The target is the copper-sensing transcriptional repressor CsoR.

Target sequence: MIGDQDSMAAVLNRLRRAQGQLAGVISMIEQGRDCKDVVTQLAAVSRALDRAGFKIVATGLRECALGATADGAPPLTEAELEKLFLALA

Starting minibinder sequence: SEEELKEAIEGTERARSYIEEGRLDDAQREIIGVMETLIRLAAESQPMAAKVTAKVKNTLKEDPTKELMTKLVILLRRVSIFMIEEEREAAS

All structures and effects on binding described here come from computation, and none has been measured in an experiment.

The first variant, K51W+M83L, is predicted to weaken binding. In the starting design, binder K51 forms a salt bridge with target E78, and binder M83 rests against target F54. The variant cannot be placed reliably on the target, so contacts cannot show which swap is responsible. The starting design remains the template, the best design so far, on which each variant is built.

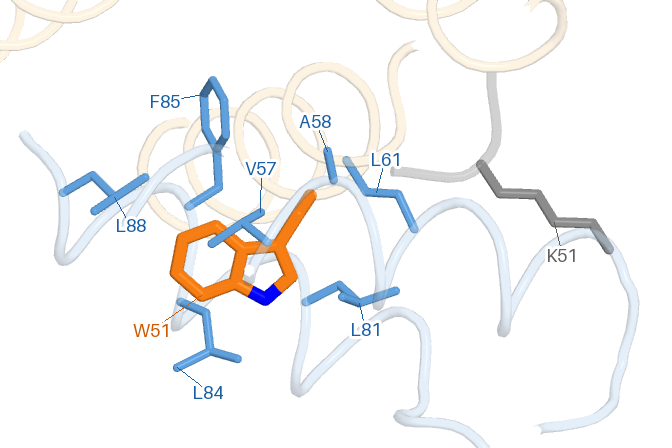
K51W laid onto the template's pose, with the old side chain gray, the new one orange, and target residues including L61, L81 and F85 blue. Dashes in these pictures mark polar contacts in a single prediction; the text goes by what most predictions agree on, which may be fewer bonds.

With M48L+K55N, the modelled interaction is essentially unchanged. Binder L48 keeps the methionine's contacts with target C64 and A65 and trades E78 for L61. Binder N55 only grazes target E78 and A79, where the lysine packed, while binder V52 picks up E78. Gains and losses may cancel, and neither swap is kept.

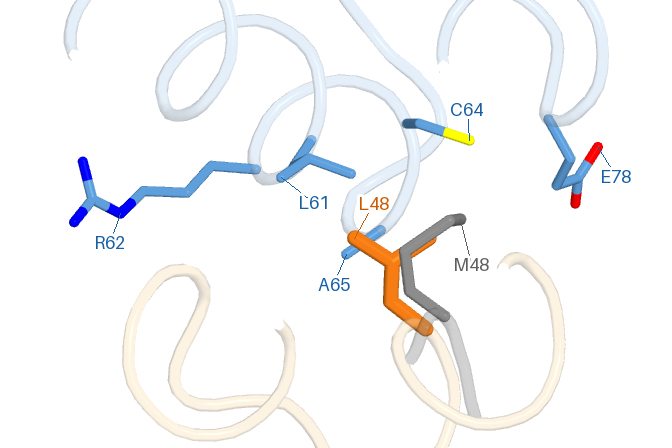
M48L beside target L61, R62, C64, A65 and E78.

R78K is predicted to strengthen binding, and this variant becomes the template. At this position in binder helix 4, arginine and lysine both form a salt bridge with target D50. A positive charge suits that acidic partner, but the contacts do not explain the preference for lysine.

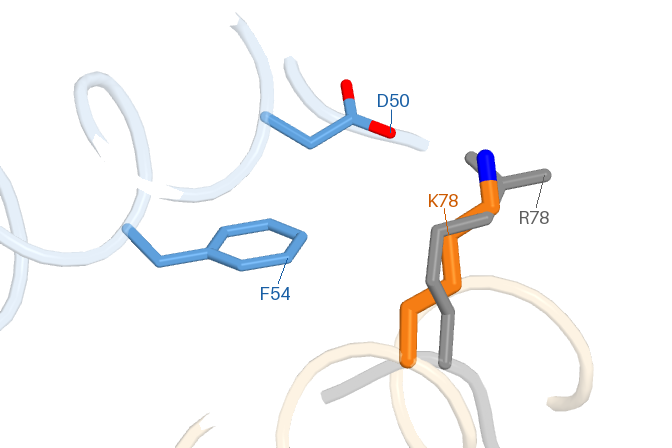
R78K with target D50 and F54.

L75P+E86D makes the modelled interaction much weaker and is set aside. In the template, binder L75 lies against target F85, L88 and A89, and binder E86 pairs with target R14. The variant has no dependable pose. Proline lacks the backbone amide hydrogen a helix needs and may distort helix 4, although its effect cannot be separated from that of the shorter acid.

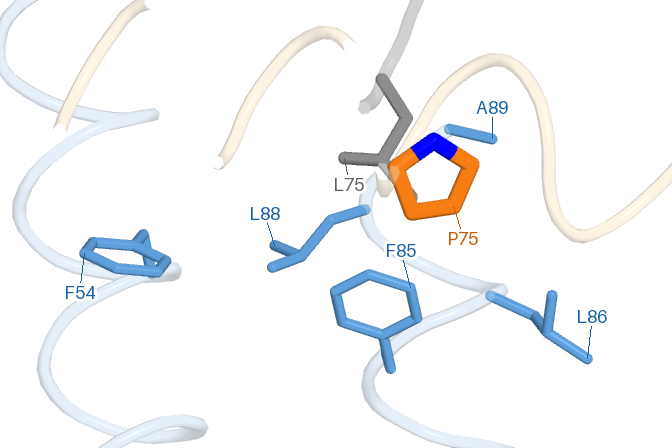
L75P among target F54, F85, L86, L88 and A89.

K51F+K55M is predicted to strengthen binding greatly. In helix 3, binder K51 gives up its salt bridge to target E78, and the new phenylalanine packs against target L61, E78, L81, E82 and F85. Binder position 55 goes from touching target E78, A79 and E82 to touching E82 and L86.

The binder also shifts: its I39 and A43 leave target L61, while its M48 and V52 reach target F85. Covering this hydrophobic surface probably outweighs the lost charge pair, though neither swap can be credited alone. Both enter the template.

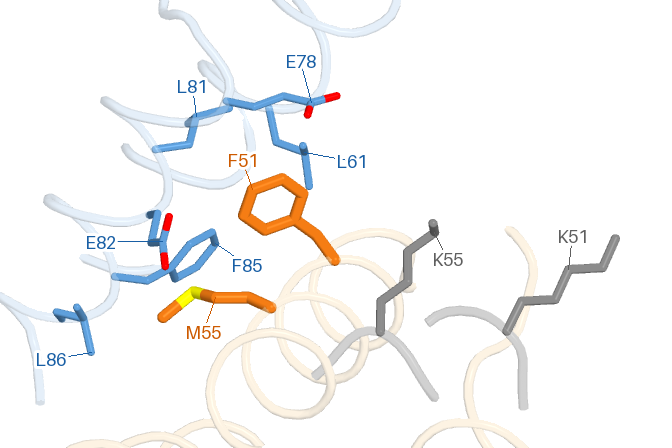
K51F+K55M, with the old binder laid onto the new pose, near target L61, E78, L81, E82, F85 and L86.

The modelled interaction gets weaker with M55R+T59R, so the template stands. Binder R55 forms salt bridges with target E78 and E82, and binder R59 also pairs with E82, where threonine had no steady contact. However, binder F51 loses target L81 and F85, and binder M48 loses F85 too. The new charge pairs apparently fail to repay the lost hydrophobic packing.

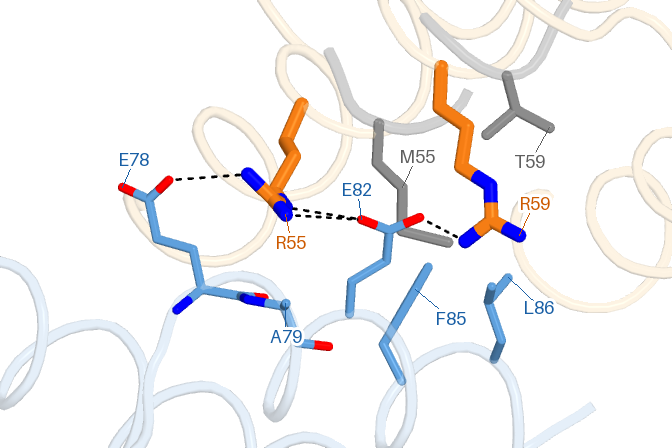
M55R+T59R with target E78, A79, E82, F85 and L86.

For F51L+L75F, the prediction is much weaker binding, and both swaps are dropped. Binder F51 spans the target patch around L61, L81 and F85, and binder L75 sits against target F54 and F85. Leucine may underfill the first site, or phenylalanine may crowd the second, but with no reliable pose for the variant these remain conjectures.

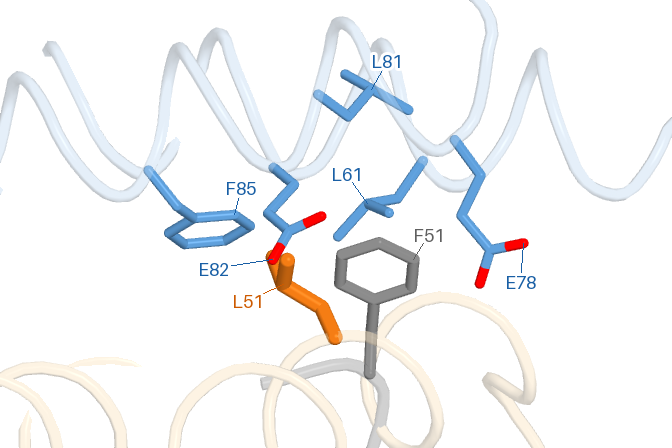
F51L beside target L61, E78, L81, E82 and F85.

M55N+E89D also greatly weakens the modelled interaction and is not retained. Binder M55 packs against target E82 and L86, whereas the shorter, polar asparagine merely brushes E78 and E82. In helix 4, binder D89 keeps the glutamate's salt bridge to target R51 but loses the one to R14. Reduced reach at either position could account for the result.

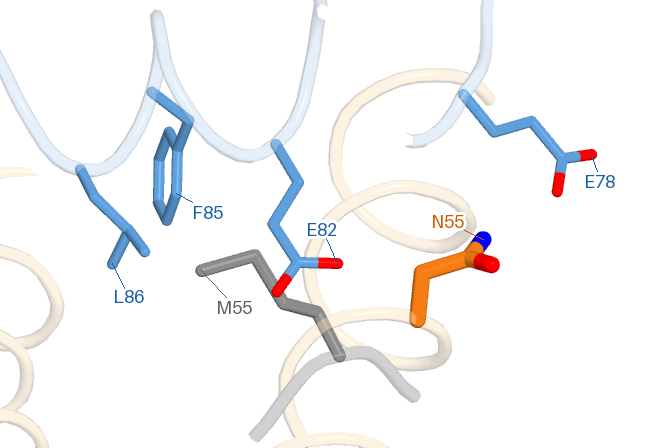
M55N with target E78, E82, F85 and L86.

F51G+E86P is predicted to weaken binding sharply, leaving the template as it is. With no side chain, binder G51 scarcely meets target L61 and F85. Binder P86 loses the glutamate's salt bridges to target R51 and K55, and the pose shifts. Both new residues also tend to destabilize helices, which may add to the cost of the missing contacts.

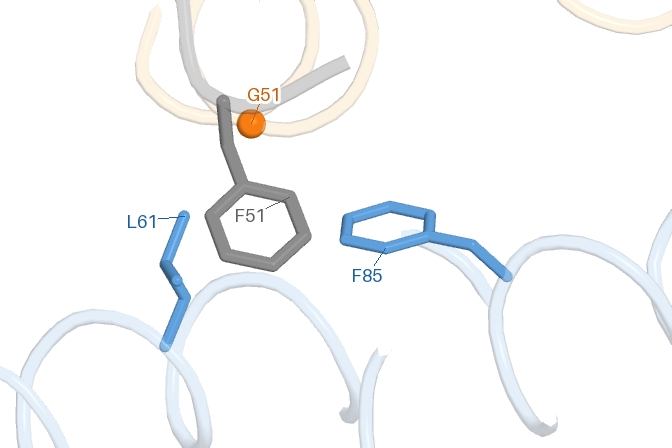
F51G near target L61 and F85, with the old binder laid onto the new pose.

With L75V alone, the modelled interaction gets much weaker, so leucine stays. Binder L75 touches target F54 and F85, while valine touches F85, L86 and A89 but misses F54. Contacts gained elsewhere do not compensate. The likely lesson is that leucine's reach matters here, and the shorter, beta-branched valine may also sit less comfortably in a helix.

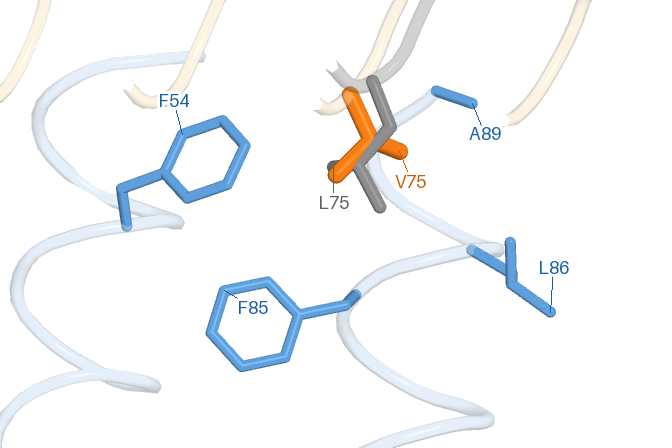
L75V among target F54, F85, L86 and A89.

K78W brings a large drop in predicted binding strength and is discarded. Tryptophan still lies against target D50, F54 and A89, but it loses the lysine's salt bridge to D50 and hydrogen bond to the backbone of target L88. Binder L75 and V79 also come away from target F54. The site appears to need a positive tip, and the bulky ring may disturb its neighbours.

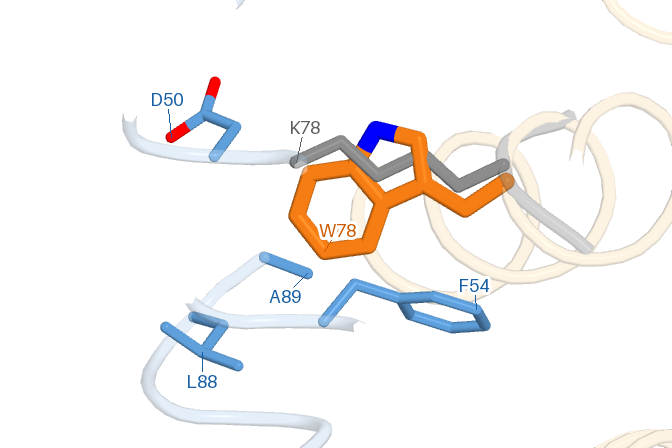
K78W near target D50, F54, L88 and A89, with the old binder laid onto the new pose.

V52L+M55R makes the modelled interaction stronger, and both swaps join the template. Binder L52 reaches target L81 as well as the F85 that valine touched. Binder R55 gives up the methionine's contact with target L86 and forms salt bridges with E78 and E82.

As in M55R+T59R, binder F51 loses target L81 and F85, but here the longer leucine covers both. This suggests that the arginine's charge pairs are useful when the hydrophobic patch stays covered, although no variant tests either swap alone.

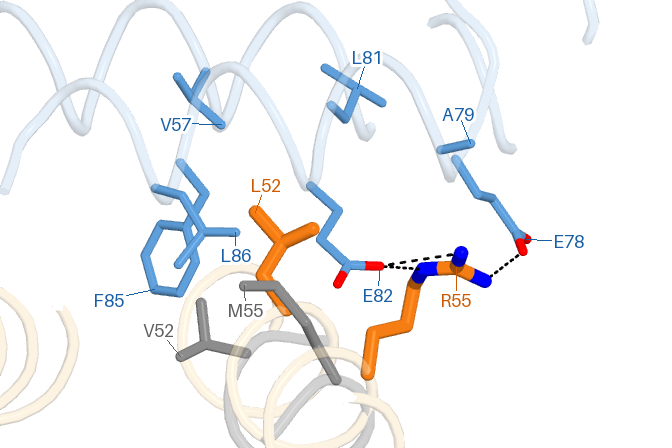
V52L+M55R with target residues including E78, L81, E82, F85 and L86.

F51Q+L52W is predicted to weaken binding greatly and is not carried forward. Binder F51 lies against target L61 and E78, whereas glutamine finds no lasting contact. Binder W52 touches target L61, E78, L81 and E82 but not F85, and binder M48 loses target F54, A58 and L61. A larger ring at position 52 seems unable to replace the phenylalanine and leucine working together.

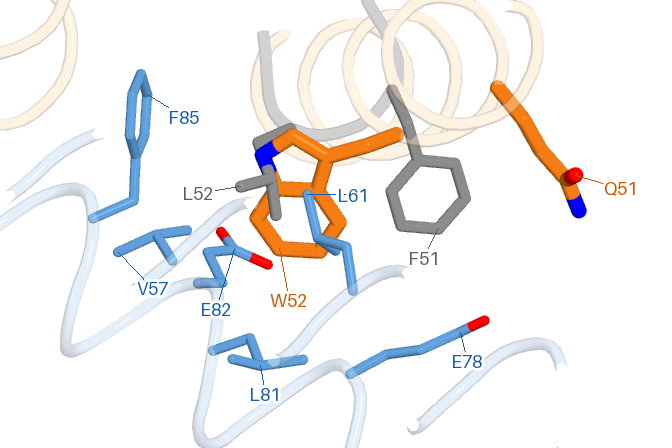
F51Q+L52W beside target V57, L61, E78, L81, E82 and F85.

With A49I+T53I, the modelled interaction gets stronger, and the template takes both swaps. Binder A49 has no steady partner, but isoleucine reaches target F54. Binder T53 only skims target F85, and isoleucine packs against it. Binder M48 meanwhile leaves target F54 and gains R62. Together, the larger nonpolar side chains probably fit helix 3 more closely to these aromatic rings.

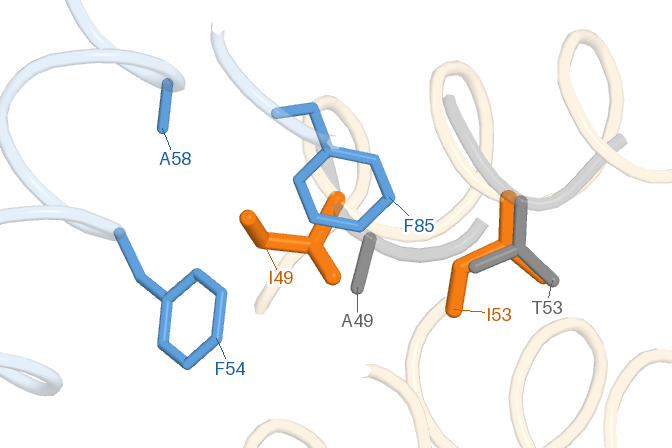
A49I+T53I with target F54, A58 and F85.

T59K leaves predicted binding about the same, so threonine is retained. Binder T59 hydrogen-bonds to target E82, and lysine replaces that bond with a salt bridge while also touching target L86. The cost of desolvating and ordering a long, charged side chain may offset the gain.

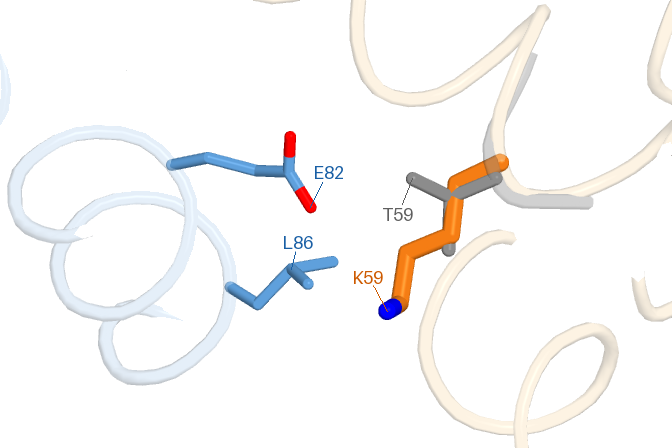
T59K beside target E82 and L86.

M48N+F51W is predicted to weaken binding, and neither swap is adopted. Binder N48 touches target A58 and hydrogen-bonds to its backbone, but lacks the methionine's contacts with L61 and R62. Binder W51 keeps target E78 and loses L61, which binder L52 also leaves. Uncovering target L61 is a plausible cause, and either swap could contribute.

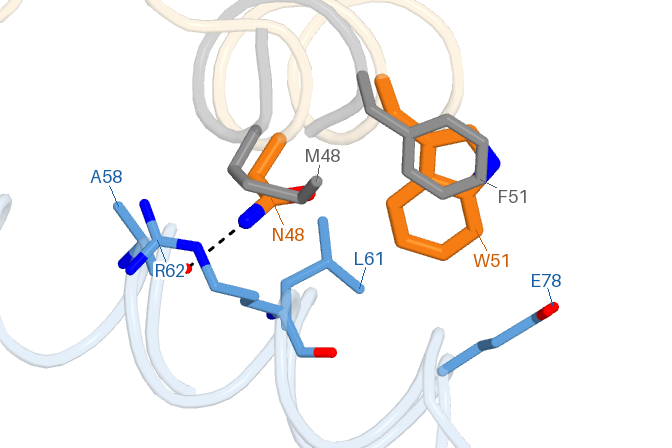
M48N+F51W with target A58, L61, R62 and E78.

The best design of the series carries A49I+K51F+V52L+T53I+K55R+R78K. Its interface is modelled with confidence, and it is predicted to bind much more strongly than the starting design.

Final sequence: SEEELKEAIEGTERARSYIEEGRLDDAQREIIGVMETLIRLAAESQPMIAFLIARVKNTLKEDPTKELMTKLVILLRKVSIFMIEEEREAAS

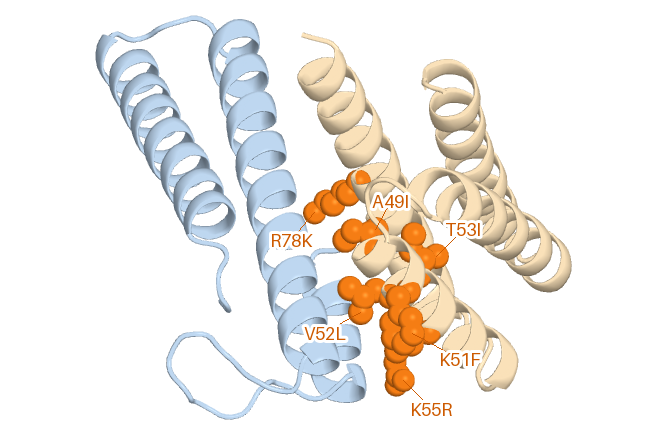
The final complex, with the target pale blue, the binder pale orange, and side chains that differ from the start as orange spheres.

The predictions favor a binder whose helices 3 and 4 cover the hydrophobic surface formed by target F54, L61, L81 and F85. On the binder, this means methionine at 48, phenylalanine at 51, leucine at 52 and 75, and isoleucine at 49 and 53, supported by V56, V79 and F82. The case for L75 rests on a single swap, while the other tested positions in this group change only in pairs.

Around that core, the predictions favor complementary charges. Binder K78 pairs with target D50 and bonds to the backbone of target L88 and A89. Binder R55 pairs with target E78 and E82, and binder E85, E86 and E89 meet the target's basic patch of R14, R47, R51 and K55. At binder position 59, threonine serves about as well as lysine.

The predictions disfavor valine at binder position 75 and tryptophan at 78. They also go against variants that put proline or glycine in the interface helices, shrink F51, or gain polar contacts at the price of hydrophobic packing.